Substitutions in a nanobody designed against ThiS

The target is the bacterial thiamine biosynthesis protein ThiS: MISVRINGEQKTIEQSNVAELIEALGYAPDKVAVECNMVILGRNLWSGTTLRDGDILEIIGFVGGG

The starting nanobody, numbered sequentially along its chain, is: EVQLVESGGGLVQAGGSLRLSCAASGFTHRVVLTTWYRQAPGKEREWVAAIDDDGDILYADSVKGRFTISRDNSKNTVYLQMNSLKPEDTAVYYCNVQELGPSGDQNDYWGQGTQVTVSS

The two are predicted to dock like this:
């Protein structure tokens, strides 16, 4: 278990990568973007991106539909 | 060898416009995201706009309605049209490209940056 900050709130999580976290939090993957540690992370990179203790994530809803 | 070259920066008065270009070459794998960042003196680098390989677009709240990101795949170039510029937009602007290989290997690349200075 690791501690991360998600949208300004500290949380303890079991997930090891960004894709698992997004799924566990119940987001539709095609409706959100992810900023990890000040870097926007492309959707296709989520499953290969390991979460680490102290990571800071912003989960951002798309506006305007793209 | 992968290269990203930003261009189009300069000095402009408040209310003016600039168009930045991020020209990419040497990529051999799938480009999945291109993001413009900026860094003002004494501040952390922050993202401003992104476009993914599906064409989905994201803007930071501070630039929404003023900046437009677009892509020309025939030229391997991503643009940032910056309108209604404010002194607060003064920064070095960087492009970042994320690449995904067929074996699942991930890389990202940064350009050298282009200076934008907005005078009042």
């Amino acid at each position: 278990m690791i501690s991360v900050r998600i949208n300004g709130e500290q949380k303890t999580i079991e997930q090891s990568n960004v894709a698992e976290l997004i799924e566990a939090l119940g987001y539709a993957p095609d409706k959100v973007a992810v900023e990890c540690n000040m870097v926007i992370l492309g959707r296709n990179l989520w499953s290969g991106t390991t979460l680490r203790d102290g990571d800071i994530l912003e989960i951002i809803g798309f506006v305007g539909g793209g | 060898e992968v290269q990203l070259v930003e261009s189009g920066g300069g000095l402009v008065q408040a209310g003016g416009s600039l168009r930045l270009s991020c020209a990419a070459s040497g990529f051999t794998h799938r480009v999945v995201l291109t993001t413009w960042y900026r860094q003002a003196p004494g501040k952390e680098r922050e993202w401003v706009a992104a476009i993914d390989d599906d064409g989905d677009i994201l803007y930071a709240d501070s630039v929404k309605g003023r900046f437009t990101i677009s892509r020309d795949n025939s030229k391997n170039t991503v643009y940032l049209q910056m309108n209604s510029l404010k002194p607060e937009d003064t920064a070095v602007y960087y492009c970042n490209v994320q690449e995904l290989g067929p074996s699942g290997d991930q890389n990202d690349y940064w350009g050298q940056g282009t200076q934008v200075t907005v005078s009042s």

All structures and binding effects described here are inferred by computation, not observed in experiments.

Round 1 makes L33V, Q98K and Q106L in the binder. L33 in CDR1 packs against target I40 and G42. In CDR3, Q98 hydrogen-bonds to the backbone of those two residues and touches target L45, while Q106 bonds to the L45 backbone and rests on L45 and G48. Bearing these substitutions, the binder is predicted to bind much less strongly. No reliable pose emerges. Losing both glutamine amides may leave the target backbone without partners, though the three changes cannot be separated.

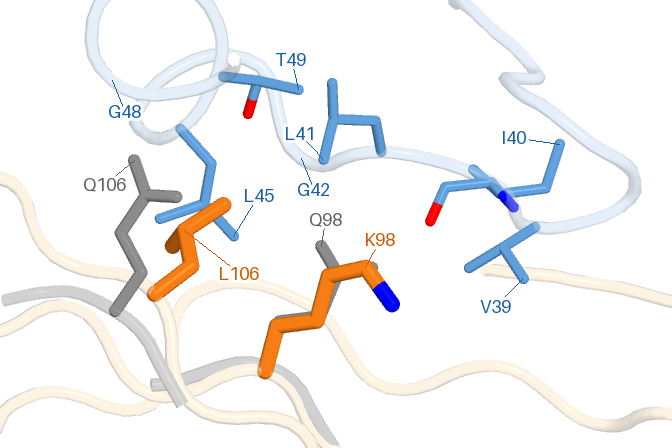
Q98K and Q106L laid onto the earlier pose near target I40, G42, L45 and G48, with old side chains gray, new ones orange and target residues blue. These views use one predicted model apiece and draw its polar contacts as dashes; the text goes by what most predictions agree on, which may be fewer bonds.

Round 2 returns to the starting design with V32R, A50P and L100I. Binder V32 (CDR1) and L100 (CDR3) both lie against target N44 and L45, and A50 (CDR2) grazes target I40. The predicted interaction suffers badly, and the starting design remains the incumbent. The variant cannot be placed with confidence. Arginine may be too long and charged for this spot near target R43, or proline may distort the CDR2 strand.

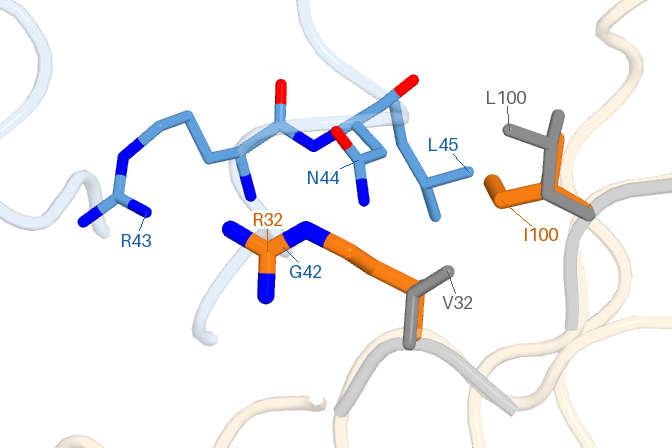
V32R and L100I laid onto the earlier pose beside target R43, N44 and L45.

Round 3 alters CDR2 with D53Q, I57L and L58F. Binder D53 hydrogen-bonds to target N44, I57 brushes target F62, and L58 packs on target A33, I60 and F62. Binding is expected to decrease relative to the incumbent. With no trustworthy pose, the cause is uncertain: glutamine may overreach N44, or a rigid ring may fit the hydrophobic patch less well than leucine.

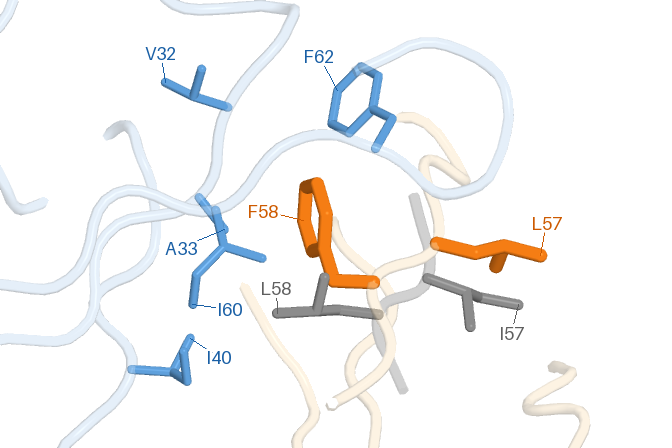
L58F and I57L with target A33, I60 and F62.

Round 4 combines T35Y and Q98R. Binder T35, in CDR1, packs on target I40, and Q98 holds the target backbone at I40 and G42. Against the incumbent, the pair is predicted to leave the nanobody a poorer binder. It docks differently, with Y35 packing on target A33 and I60 and bonding to their backbone, and R98 bonding to the backbone of target V32. The larger side chains probably do not fit the original arrangement.

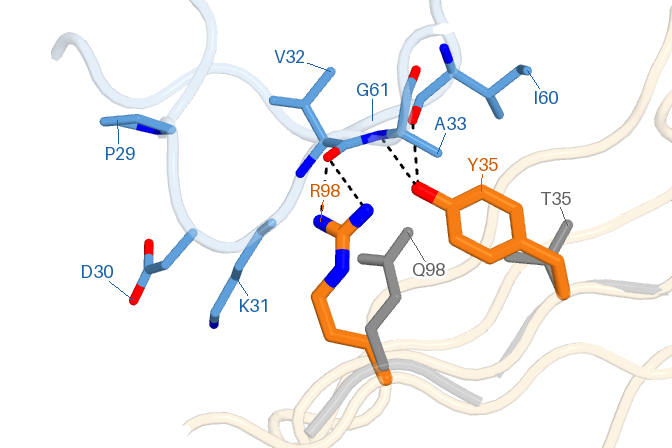
Q98R and T35Y near target V32, A33 and I60, with the old binder laid onto the new pose.

Round 5 makes L33R, D56Y and L58Q. Binder L33 covers target I40 and G42, D56 in CDR2 forms a salt bridge with target R43 and touches F62, and L58 sits on target A33, I60 and F62. Together they make predicted binding much weaker. No dependable pose is found. Replacing two packing leucines with polar residues plausibly costs hydrophobic burial, although the change at 56 could also contribute.

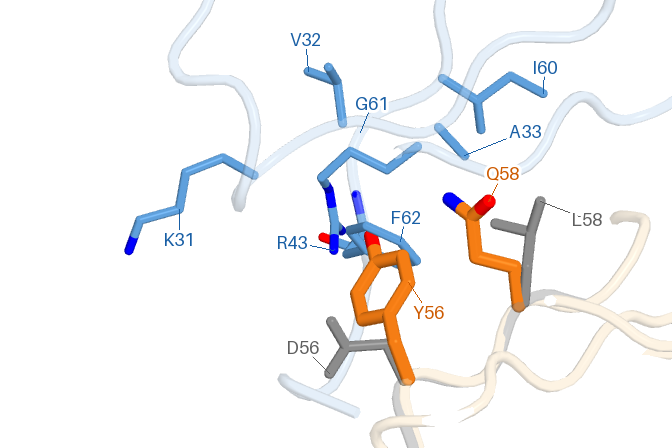
L58Q and D56Y laid onto the earlier pose near target A33, R43, I60 and F62.

Round 6 introduces L33I, D54Y and D56M. Binder L33 touches target I40 and G42, both CDR2 aspartates form salt bridges with target R43, and D56 also meets F62. With these substitutions the binder is predicted to bind more strongly, and it becomes the incumbent.

Y54 packs along target R43 and N44 and hydrogen-bonds to N44, M56 lies on F62, and I33 keeps only G42. Binder V32 gains contact with G42, while Q106 loses G48 and its bond to the L45 backbone. Exposed salt bridges compete with water and often contribute little, so trading them for packing may explain the gain, though no single substitution can be credited.

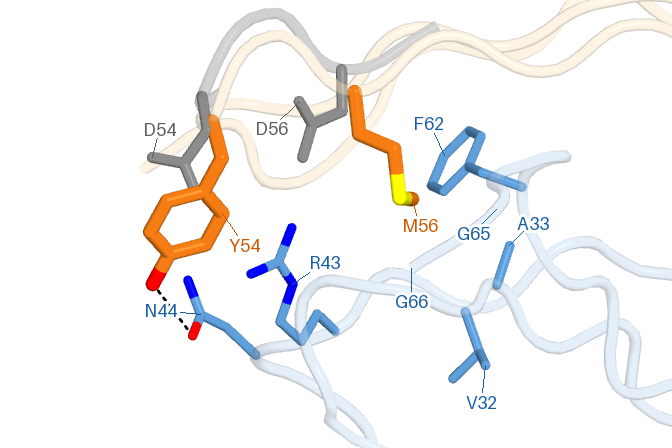
D56M and D54Y with target R43, N44 and F62.

Round 7 makes I33V and T35I in CDR1, where binder I33 rests on target G42 and T35 on target I40. The modelled interaction suffers greatly. The variant has no convincing pose. Valine may fall short of the glycine, which offers no side chain to meet it, or isoleucine may be too bulky at 35.

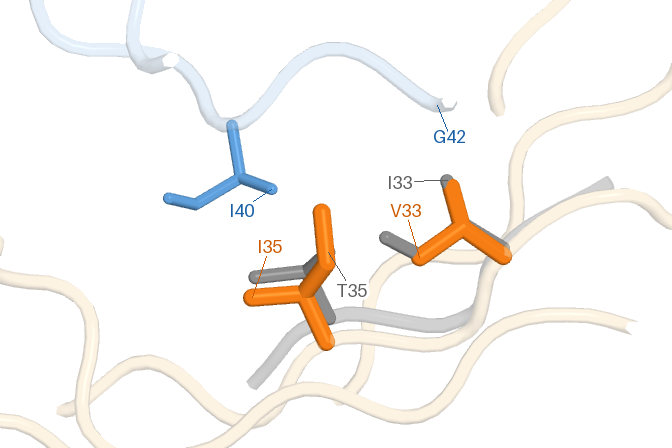
I33V and T35I with target I40 and G42.

Round 8 tries Q106F alone. In the incumbent, binder Q106 packs against target L45. Binding is expected to drop relative to that design. F106 still packs on L45, so the contacts do not explain the loss. One possibility is that this site suits a flexible polar side chain better than a ring.

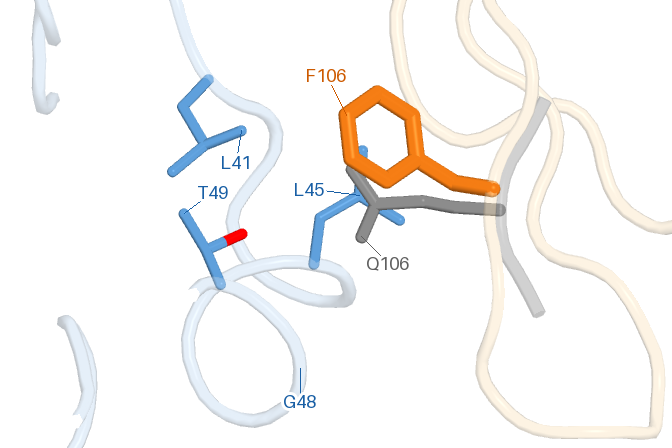
Q106F with target L41, L45, G48 and T49.

Round 9 pairs L58I with D108S. Binder L58 now packs on target A33 and F62, while D108 in CDR3 has no lasting target contact. The pair is predicted to make the nanobody a better binder, and both substitutions are carried forward.

I58 keeps A33 and F62 and adds target I40, while S108 stays clear of the target. Binder L100 picks up target N44, and Q106 regains its bond to the L45 backbone. Isoleucine branches closer to the main chain and may fill the patch more snugly, but an indirect effect of D108S on CDR3 is also possible.

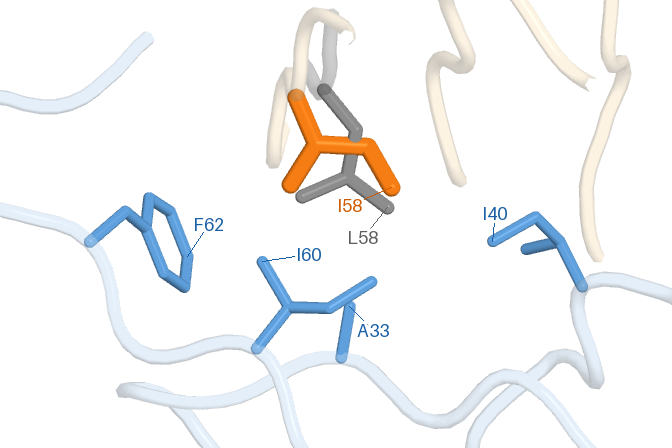
L58I with target A33, I40, I60 and F62.

Round 10 makes T35I and Y54L. Binder T35 touches target I40, and Y54 packs on target R43 and N44 and bonds to N44. The substitutions make computed binding far weaker. I35 still meets I40, but L54 only skims R43, and binder L100 loses N44. Leucine has neither the flat face nor the hydroxyl of tyrosine, a likely cost, though T35I may share the responsibility.

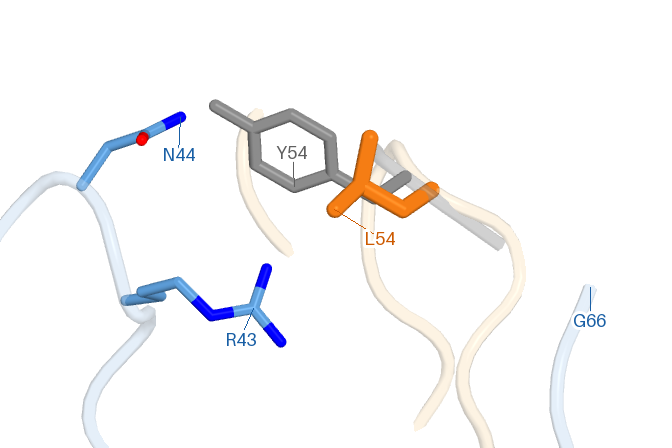
Y54L with target R43, N44 and G66.

Round 11 makes Y54D, M56D and Q106N. Binder Y54 engages target R43 and N44, M56 lies on F62, and Q106 touches L45 and bonds to its backbone. Bearing these substitutions, the binder is predicted to bind far less strongly.

Both salt bridges to R43 return, D56 touches F62, binder I57 forms a backbone hydrogen bond with target V63, and I58 reaches I60. However, positions 54 and 100 lose N44, and the shorter N106 touches L45 without bonding to it. As in round 6, charge pairing seems worth less than packing here, although Q106N clouds the comparison.

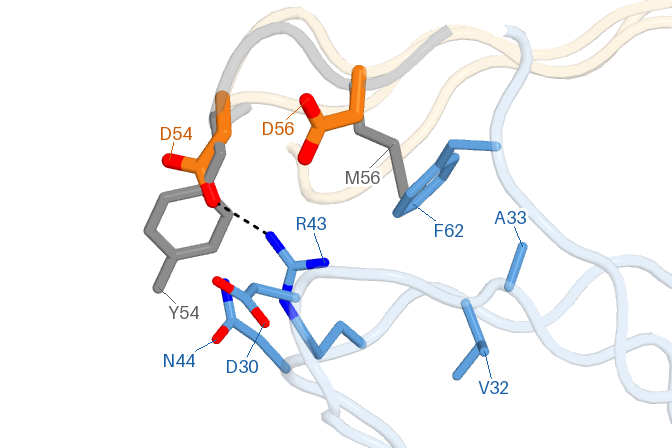
M56D and Y54D with target R43, N44 and F62.

Round 12 tries S103G in CDR3, where serine makes no persistent contact with the target. The predicted interaction is essentially unaffected, and the incumbent keeps its serine. Glycine makes no contact either, consistent with a loop position away from the interface.

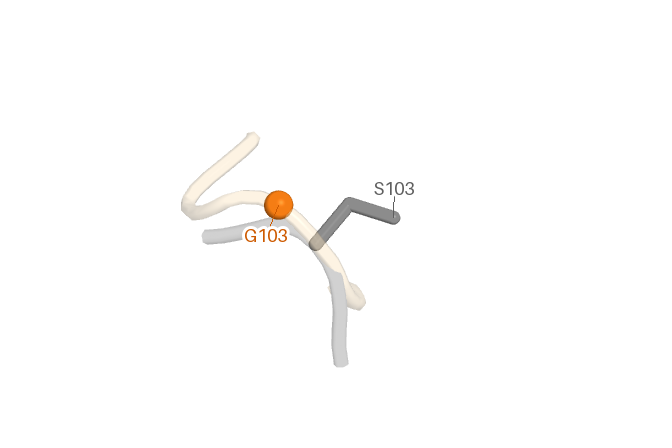
S103G, with no target residue near enough to draw.

Round 13 combines G55Y and I58F in CDR2. Binder G55 has no stable target contact, while I58 packs on target A33, I40 and F62. Binding is expected to fall sharply relative to the incumbent. Y55 finds no partner, and F58 meets target V32 and A33 but gives up I40 and F62. The ring seems to sit off the patch, and losing glycine may also strain the CDR2 turn.

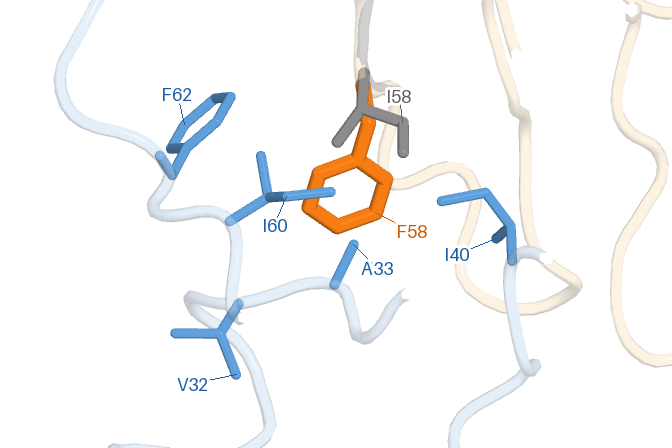
I58F with target V32, A33, I40 and F62.

Round 14 makes T35P, Y54W and E99S. Binder T35 touches target I40, Y54 engages R43 and N44, and E99 in CDR3 only grazes L45. The set is predicted to leave the nanobody a much poorer binder. No credible pose results. Proline lacks a backbone NH and could disrupt the strand at 35, so this says little about tryptophan at 54.

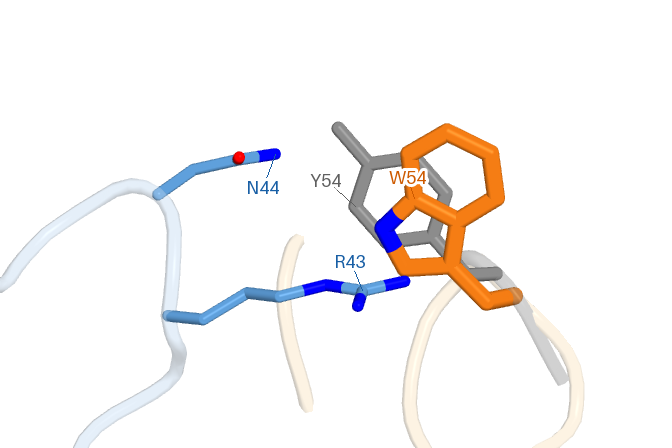
Y54W with target R43 and N44.

Round 15 tests T35Y alone, replacing the binder threonine that packs on target I40. It makes predicted binding much weaker. The variant cannot be docked reliably, and this time a single substitution is responsible. Together with the shifted pose of round 4 and the losses involving T35I, this suggests there is little spare room against I40.

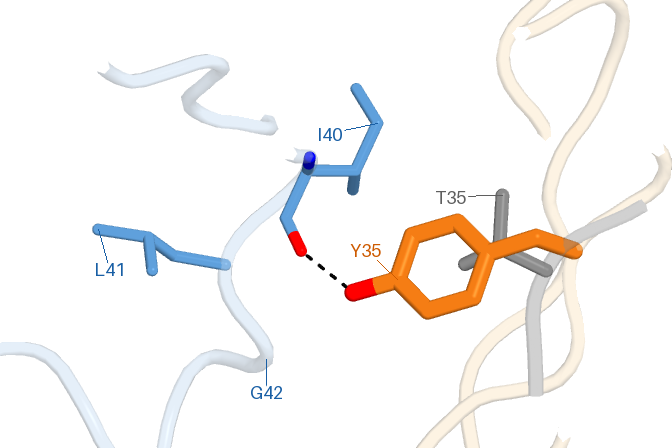
T35Y with target I40, L41 and G42.

Round 16 tries H29G in CDR1, where histidine has no sustained contact with the target. Bearing this substitution, the binder is predicted to bind more strongly, and it becomes the incumbent. G29 makes no contact either, while binder L100 loses target N44 and Q106 loses its bond to the L45 backbone. The contacts do not account for the gain; glycine may let CDR1 settle into a more favorable shape.

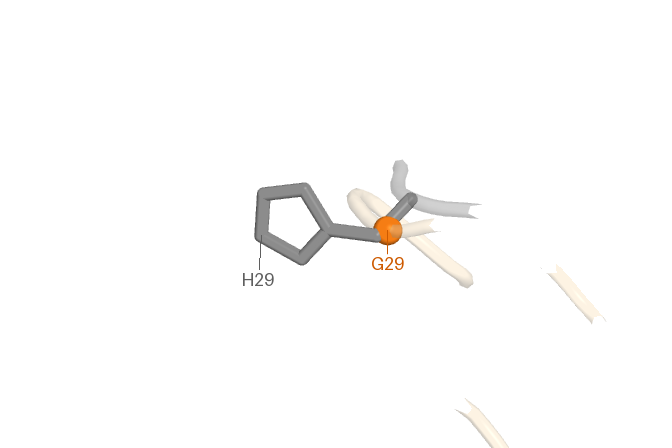
H29G, with no target residue near enough to draw.

Round 17 makes Q98E and S103D in CDR3. Binder Q98 bonds to the backbone of target I40 and G42 and touches L45, while S103 stays off the target. The predicted interaction suffers severely.

E98 keeps L45 but loses both backbone bonds, and D103 touches nothing. Binder I58 gains target I60, while Q106 loses the hydrogen bond it makes to target T49 in the incumbent. Glutamate resembles glutamine in shape but cannot normally donate a hydrogen bond, making Q98E the likelier cause, though it is not tested alone.

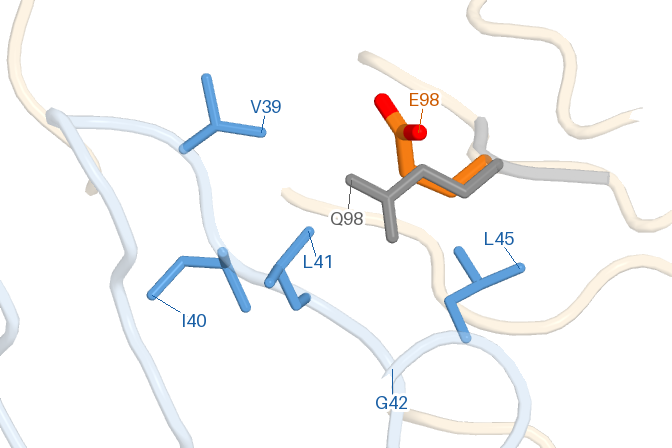
Q98E with target I40, G42 and L45.

Round 18 tries I58Y alone, replacing the binder isoleucine that packs on target A33, I40 and F62. Binding is expected to decrease greatly relative to the incumbent. Y58 retains only A33, and binder Q106 trades its bond to target T49 for one to the L45 backbone. As with phenylalanine, the ring apparently cannot fill the space between I40 and F62.

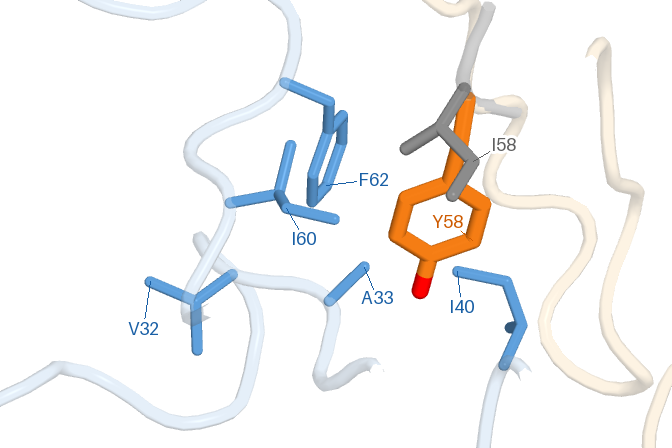
I58Y with target A33, I40, I60 and F62.

The best design overall is the incumbent from round 16, carrying H29G, L33I, D54Y, D56M, L58I and D108S. It has a confidently modelled interface and is predicted to bind far better than the starting design.

Its sequence is: EVQLVESGGGLVQAGGSLRLSCAASGFTGRVVITTWYRQAPGKEREWVAAIDDYGMIIYADSVKGRFTISRDNSKNTVYLQMNSLKPEDTAVYYCNVQELGPSGDQNSYWGQGTQVTVSS

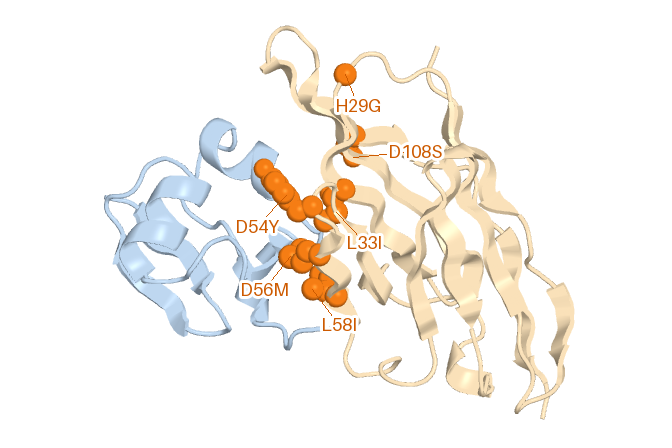
The whole final complex, with the target pale blue, the binder pale orange and side chains that differ from the start as orange spheres.

For ThiS, the predictions favor close aliphatic packing on the patch formed by target A33, I40 and F62, with isoleucine at binder 58, methionine at 56 and the small threonine at 35. Framework W47 covers target I40 and I60, and Y37 packs on V39 and bonds to the I40 backbone, though neither is varied here.

Along target G42 to L45, the favored binder has aliphatic residues at 32, 33 and 100, D53 bonding to N44, and a tyrosine at 54 that both packs and hydrogen-bonds. Neutral amides suit CDR3: Q98 holds the backbone of target I40 and G42, and Q106 lies by L45, G48 and T49. Away from the interface, glycine at binder 29 is favored for reasons that remain unclear.

The predictions argue against aromatic rings at binder 35, 58 and 106. On the less direct evidence of combined substitutions, they also disfavor a charge at 98, polar replacements for the packing residues, and giving up Y54 and M56 for salt bridges to target R43.